The starting design was a 65-residue minibinder with two helices, set against a phage tail tube protein from Bacillaceae. All structures and effects described here come from computation, not measurement.

Target: MAVGQKQAGVDVIVKVGEPSIAVGGQSGATINRSMNVIETTDKTSNGWVTKIGGTKEWSVEMDAFMVVGDAGYKAMNQAFKDRAEVDVEVEVAGFLFQGKALISDFPIEAPQDDAVTFSVTLEGTGELVESDATTATA

Starting binder: SNLMTKAQKRLRLATIRSRKRETRRDIRIAKGYVAKGSKKIEKALRMMQNRLAYLSQREAAVEAQ

The binder's I29, A30, I41 and M48 gathered around target F65. Polar contacts spread outward from this hydrophobic cluster: binder D26 and R51 hydrogen-bonded to the target backbone, and binder R19, R25, K40 and R58 formed salt bridges with target D11, D70, E109 and E91, respectively. Each step changed the template, the best design up to that point.

## Step 1: D26N, I41V, N50K, Q65R

In the binder's first helix, D26 hydrogen-bonded to the backbone of target G25. In the second, I41 touched target F65 and A115, and N50 touched target A8. The terminal Q65 grazed target T134. Predicted affinity was lower with these changes, and no reliable pose emerged. Removing a charge at 26 or trimming the side chain at 41 may have weakened the central contacts.

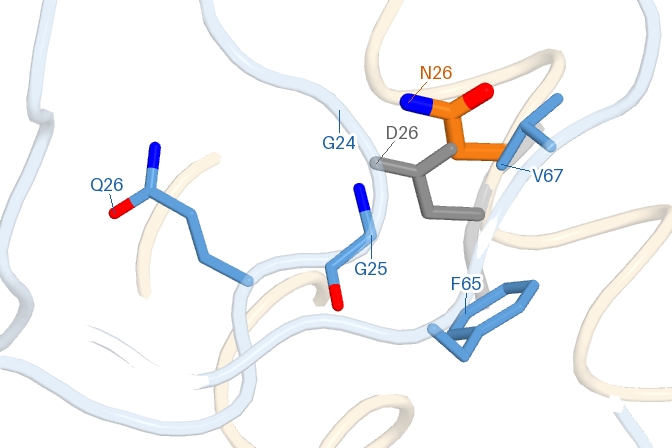
D26N near target G25 and F65, with the old side chain gray, the new one orange and target residues blue. Dashes in these pictures mark polar contacts in a single prediction; the discussion ignores those that don't recur across predictions.

## Step 2: Y33M, I41P

Binder Y33 lay against target D114 and A115, while I41 met target F65 and A115. The pair was predicted to destabilize the complex greatly, leaving its arrangement uncertain. Proline lacks a backbone NH and probably disturbed the second helix.

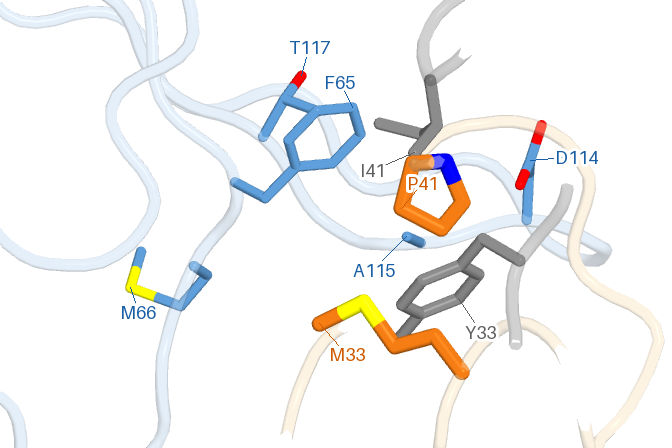
I41P and Y33M near target F65, D114 and A115.

## Step 3: R19T, Q65I

R19, in the binder's first helix, paired with target D11 and touched target A22; Q65 skimmed target T134. Predicted affinity rose sharply, and this became the template. T19 only brushed target I13, K15 and A22, and I65 remained marginal. However, binder E22 now reached target A22, and D26 reached target G24. A shorter residue at 19 may have let the helix settle closer, although the changes were not separated.

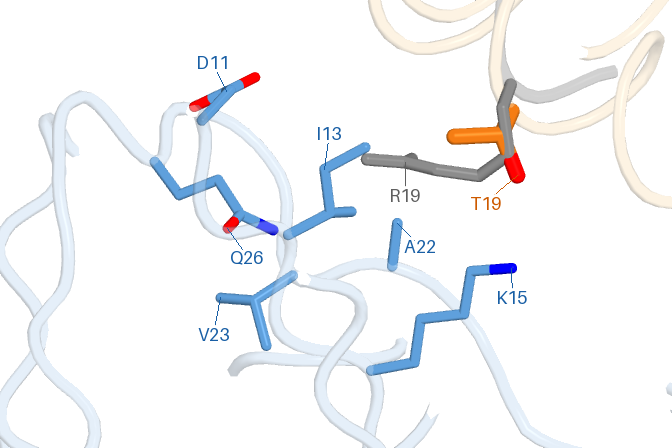
R19T near target D11, I13, K15 and A22.

## Step 4: E22L, R25N, N50D, R51K

Binder E22 touched target A22, R25 bridged to target D70, and N50 grazed target A8 and G9. R51, in the second helix, now paired with target D11, lay against I13 and bonded to the Q26 backbone. The set was computed to be highly unfavorable, with no dependable pose. Lysine may have been unable to replace arginine's several hydrogen-bond donors.

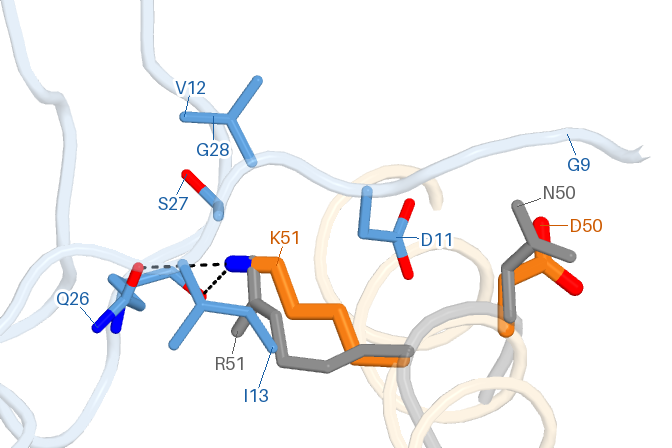
R51K and N50D near target G9, D11 and Q26.

## Step 5: R25V, S38H, K40T, A44N

Binder R25 and K40 paired with target D70 and E109. S38, in the loop between the helices, hydrogen-bonded to target D114, and A44 skimmed target S27. Predicted affinity was much lower, and the binder could not be placed with confidence. Removing several polar contacts together may have been too costly.

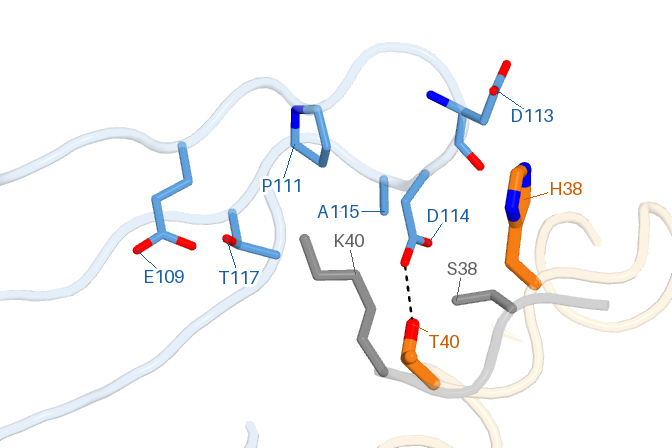
K40T and S38H near target E109 and D114.

## Step 6: R25K, R58M

Binder R25 contacted target V67 and D70, while R58 bridged to target E91 and bonded to the A133 backbone. Predicted affinity was essentially unchanged, and the template stayed. K25 found no stable partner, but M58 rested on target A133 and T134, and binder T19 bonded to target K15. Either the salt bridges contributed little or the new contacts offset their loss.

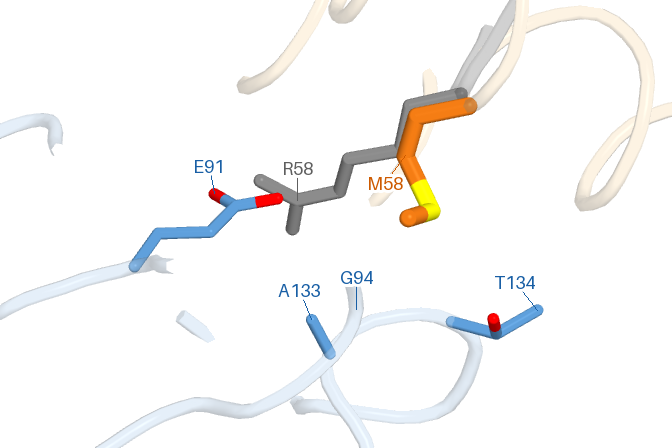
R58M near target E91, A133 and T134.

## Step 7: Q8K, R51P

Binder Q8 had no lasting target contact, whereas R51 engaged target D11, I13 and Q26. These changes were predicted to destabilize the complex severely, and no clear pose remained. Proline is the likelier cause, since it removes arginine's bonding groups and strains a helix.

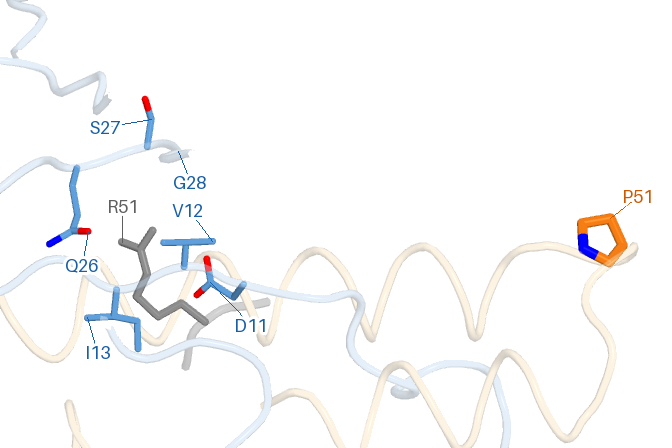
R51P, overlaid on the earlier pose, near target D11, I13 and Q26.

## Step 8: Y33R, R58I

Binder Y33 touched target A115, and R58 held target E91 and A133. The combination was computed to be unfavorable. R33 gained contact with target F65 and the M66 backbone, while I58 touched only target T134. Binder K40 lost its bond to the target A115 backbone. The contacts do not clearly explain the result.

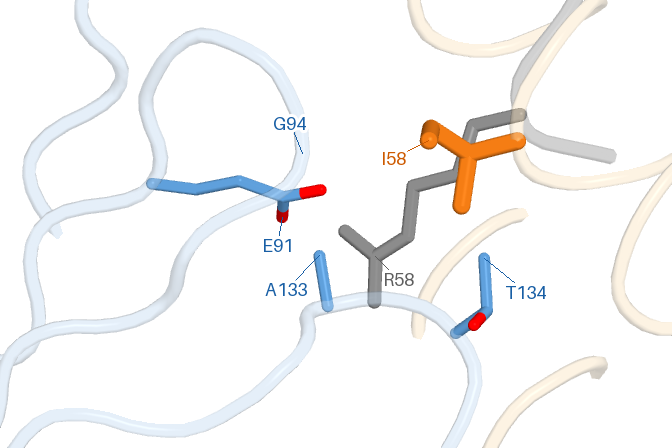
R58I near target E91, A133 and T134.

## Step 9: R25N, M47L

Binder R25 reached target V67 and D70; M47, in the second helix, lay on target S27. Predicted affinity fell. N25 made no persistent contact, and L47 only grazed target S27. Both replacements probably lacked reach, though step 6 had tolerated losing the same salt bridge.

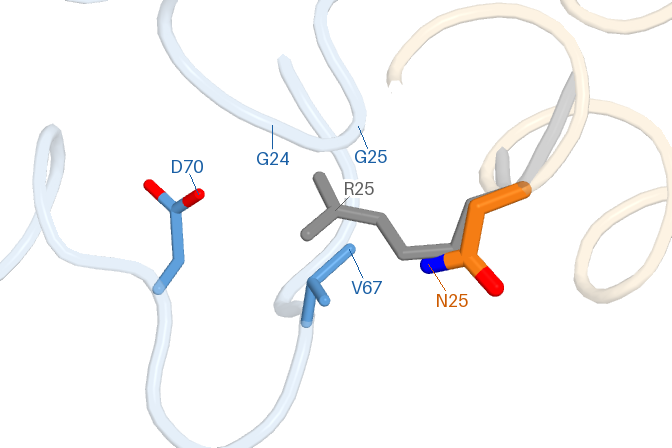
R25N near target V67 and D70.

## Step 10: R12T, R25N, M48Y, R51L

Binder R12 brushed target T134 and A136, and M48 rested on target G25 and F65. R25 and R51 bridged to target D70 and D11. The computed effect was strongly unfavorable, with the pose unresolved. Leucine cannot make R51's polar bonds, and tyrosine may have crowded the central cluster.

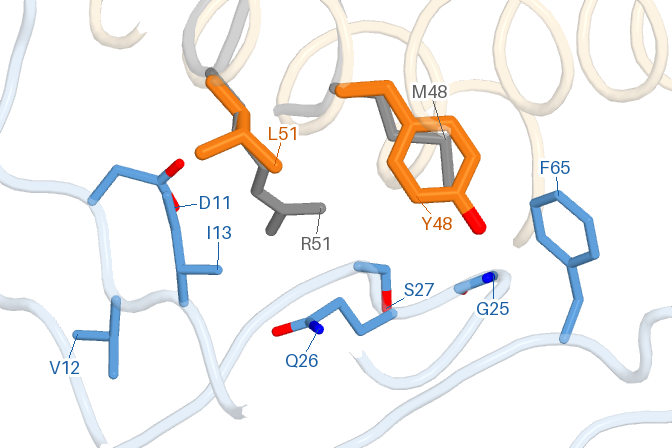
M48Y and R51L, overlaid on the earlier pose, near target D11, G25 and F65.

## Step 11: I41Y, Y54W

Binder I41 met target F65 and A115. Y54, further along the second helix, touched target I13 and hydrogen-bonded to E91 and the G94 backbone. Predicted affinity dropped steeply. Y41 kept the same neighbors, and W54 touched target I13 and E91 without the hydrogen bonds. The larger rings added no partners and may have fitted poorly.

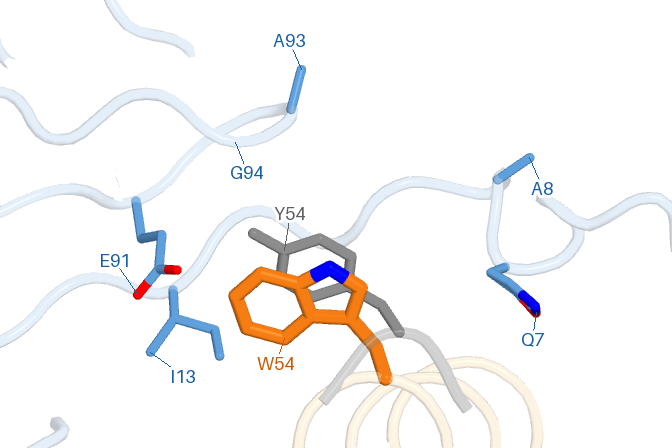
Y54W near target I13, E91 and G94.

## Step 12: A44Y, R58Y

Binder A44 scarcely reached target S27, and R58 bonded to target E91 and A133. The two tyrosines were predicted to destabilize the complex. Y44 spread over target S27, A64, F65 and T117, while Y58 touched target E91 and A133 without bonding. Binder K40 lost its contacts with target D114 and A115, so the added bulk may have displaced its neighbors.

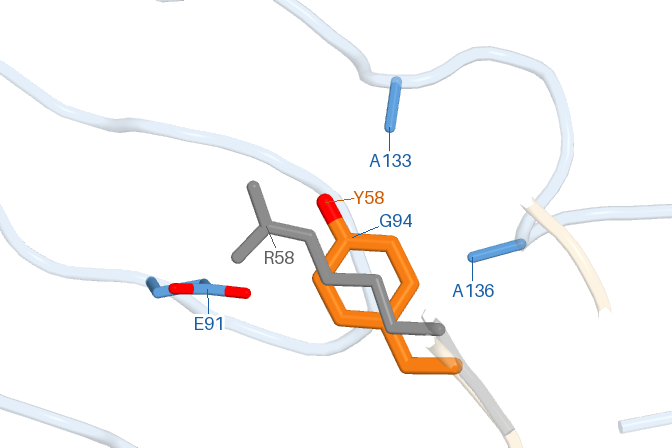
R58Y near target E91 and A133.

## Step 13: N2V, I41M, A44I, N50D

Binder N2 had no regular partner, and N50 skimmed target A8 and G9. I41 touched target F65 and A115, with A44 just reaching target S27. This set was predicted to stabilize the complex and was carried forward. M41 stayed on target F65, and I44 met both S27 and F65. V2 grazed target A136, while D50 had no firm contact. Moderate hydrophobic bulk around target F65 is a plausible, unisolated explanation.

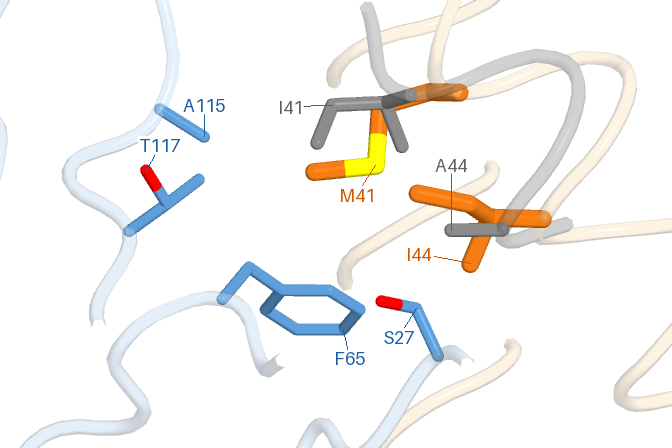
I41M and A44I near target S27 and F65.

## Step 14: E22D, R51K

Binder E22 touched target A22, close to the like-charged D70; R51 held target D11, I13 and Q26. Although both changes preserved charge, predicted affinity was far lower. D22 hardly reached target A22, and K51 lost both the salt bridge and the backbone bond. Arginine's flat guanidinium group, which can bond in several directions, probably mattered beyond its charge.

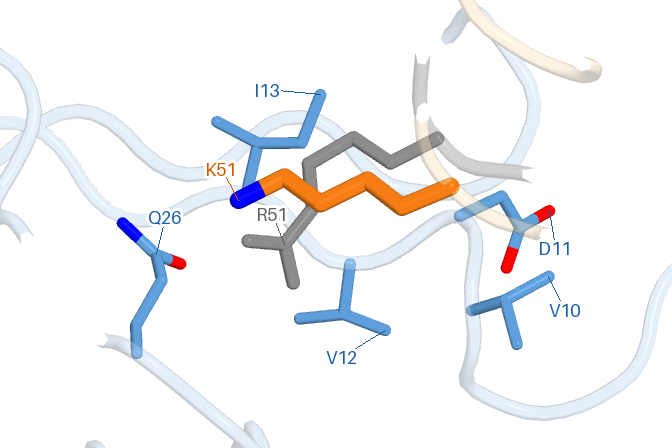
R51K near target D11, I13 and Q26.

## Step 15: R12I, R25N, D26E, I29F

Along the binder's first helix, R12 grazed target L96, R25 paired with target D70, D26 bonded to the target G25 backbone, and I29 touched target F65 and V67. A large destabilization was predicted, with no trustworthy pose. The larger residues at 26 and 29 may have overfilled a close-fitting patch.

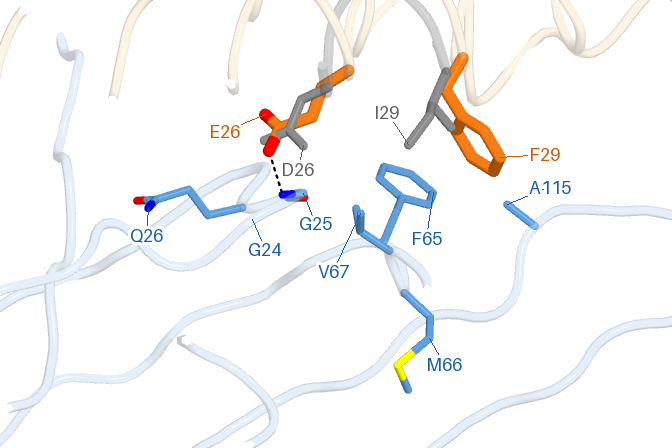
D26E and I29F near target G25, F65 and V67.

## Step 16: E22T, Y54F, R58L

Binder E22 touched target A22 near the acidic D70. Y54 bonded to target E91 and G94, and R58 to target E91 and A133. Predicted affinity was higher, making this the new template. T22 kept target A22, F54 rested on target A93, and L58 brushed target E91, G94 and A133. Binder M4 and I65 gained contact with target T134. Relief of charge repulsion and nonpolar packing may together have outweighed the lost bonds.

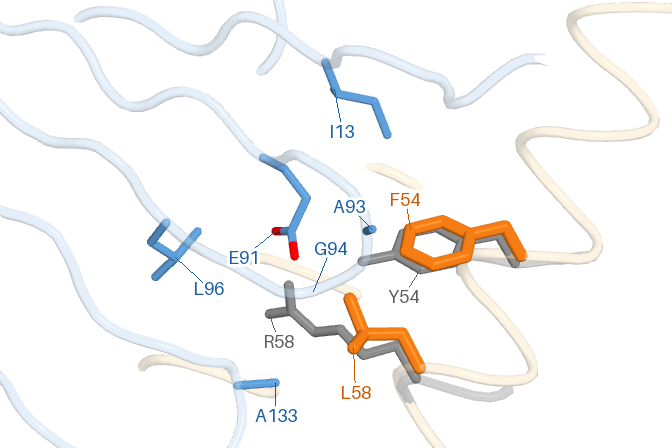
Y54F and R58L near target E91, A93 and G94.

## Step 17: M4H, D26S, S38H, F54L

Binder M4, near the N-terminus, touched target T134 and T135, and F54 touched target A93. D26 and S38 hydrogen-bonded to target G25 and D114. Together the changes were computed to be very unfavorable, and the placement became uncertain. Contacts may have weakened at several separate sites.

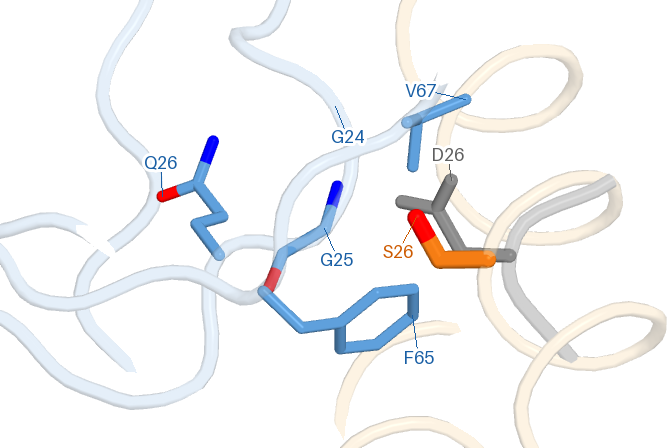
D26S, overlaid on the earlier pose, near target G24, G25 and F65.

## What the predictions favor

The best design came from step 16 and carried R19T, Q65I, N2V, I41M, A44I, N50D, E22T, Y54F and R58L. Its interface was confidently modelled, and its predicted affinity was far higher than at the start.

Final binder: SVLMTKAQKRLRLATIRSTKRTTRRDIRIAKGYVAKGSKKMEKILRMMQDRLAFLSQLEAAVEAI

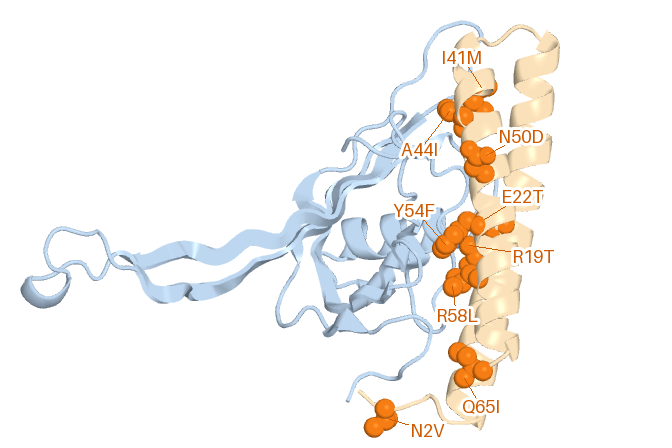
The final complex, with the target pale blue, the binder pale orange and the changed side chains as orange spheres.

Because changes always came in groups, individual preferences remain inferences. The predictions favor medium-sized hydrophobic side chains around target F65, as at binder I29, M41, I44 and M48. They also favor keeping binder R51 for target D11 and Q26, and D26 for the target G25 backbone; every variant replacing either had lower predicted affinity.

Near target A22, small neutral threonines suited binder positions 19 and 22. Near target A93 and G94, binder F54 and L58 were accommodated despite the lost polar bonds. The choices to avoid are prolines within the helices, bulky aromatics added around target F65, and lysine in place of binder R51.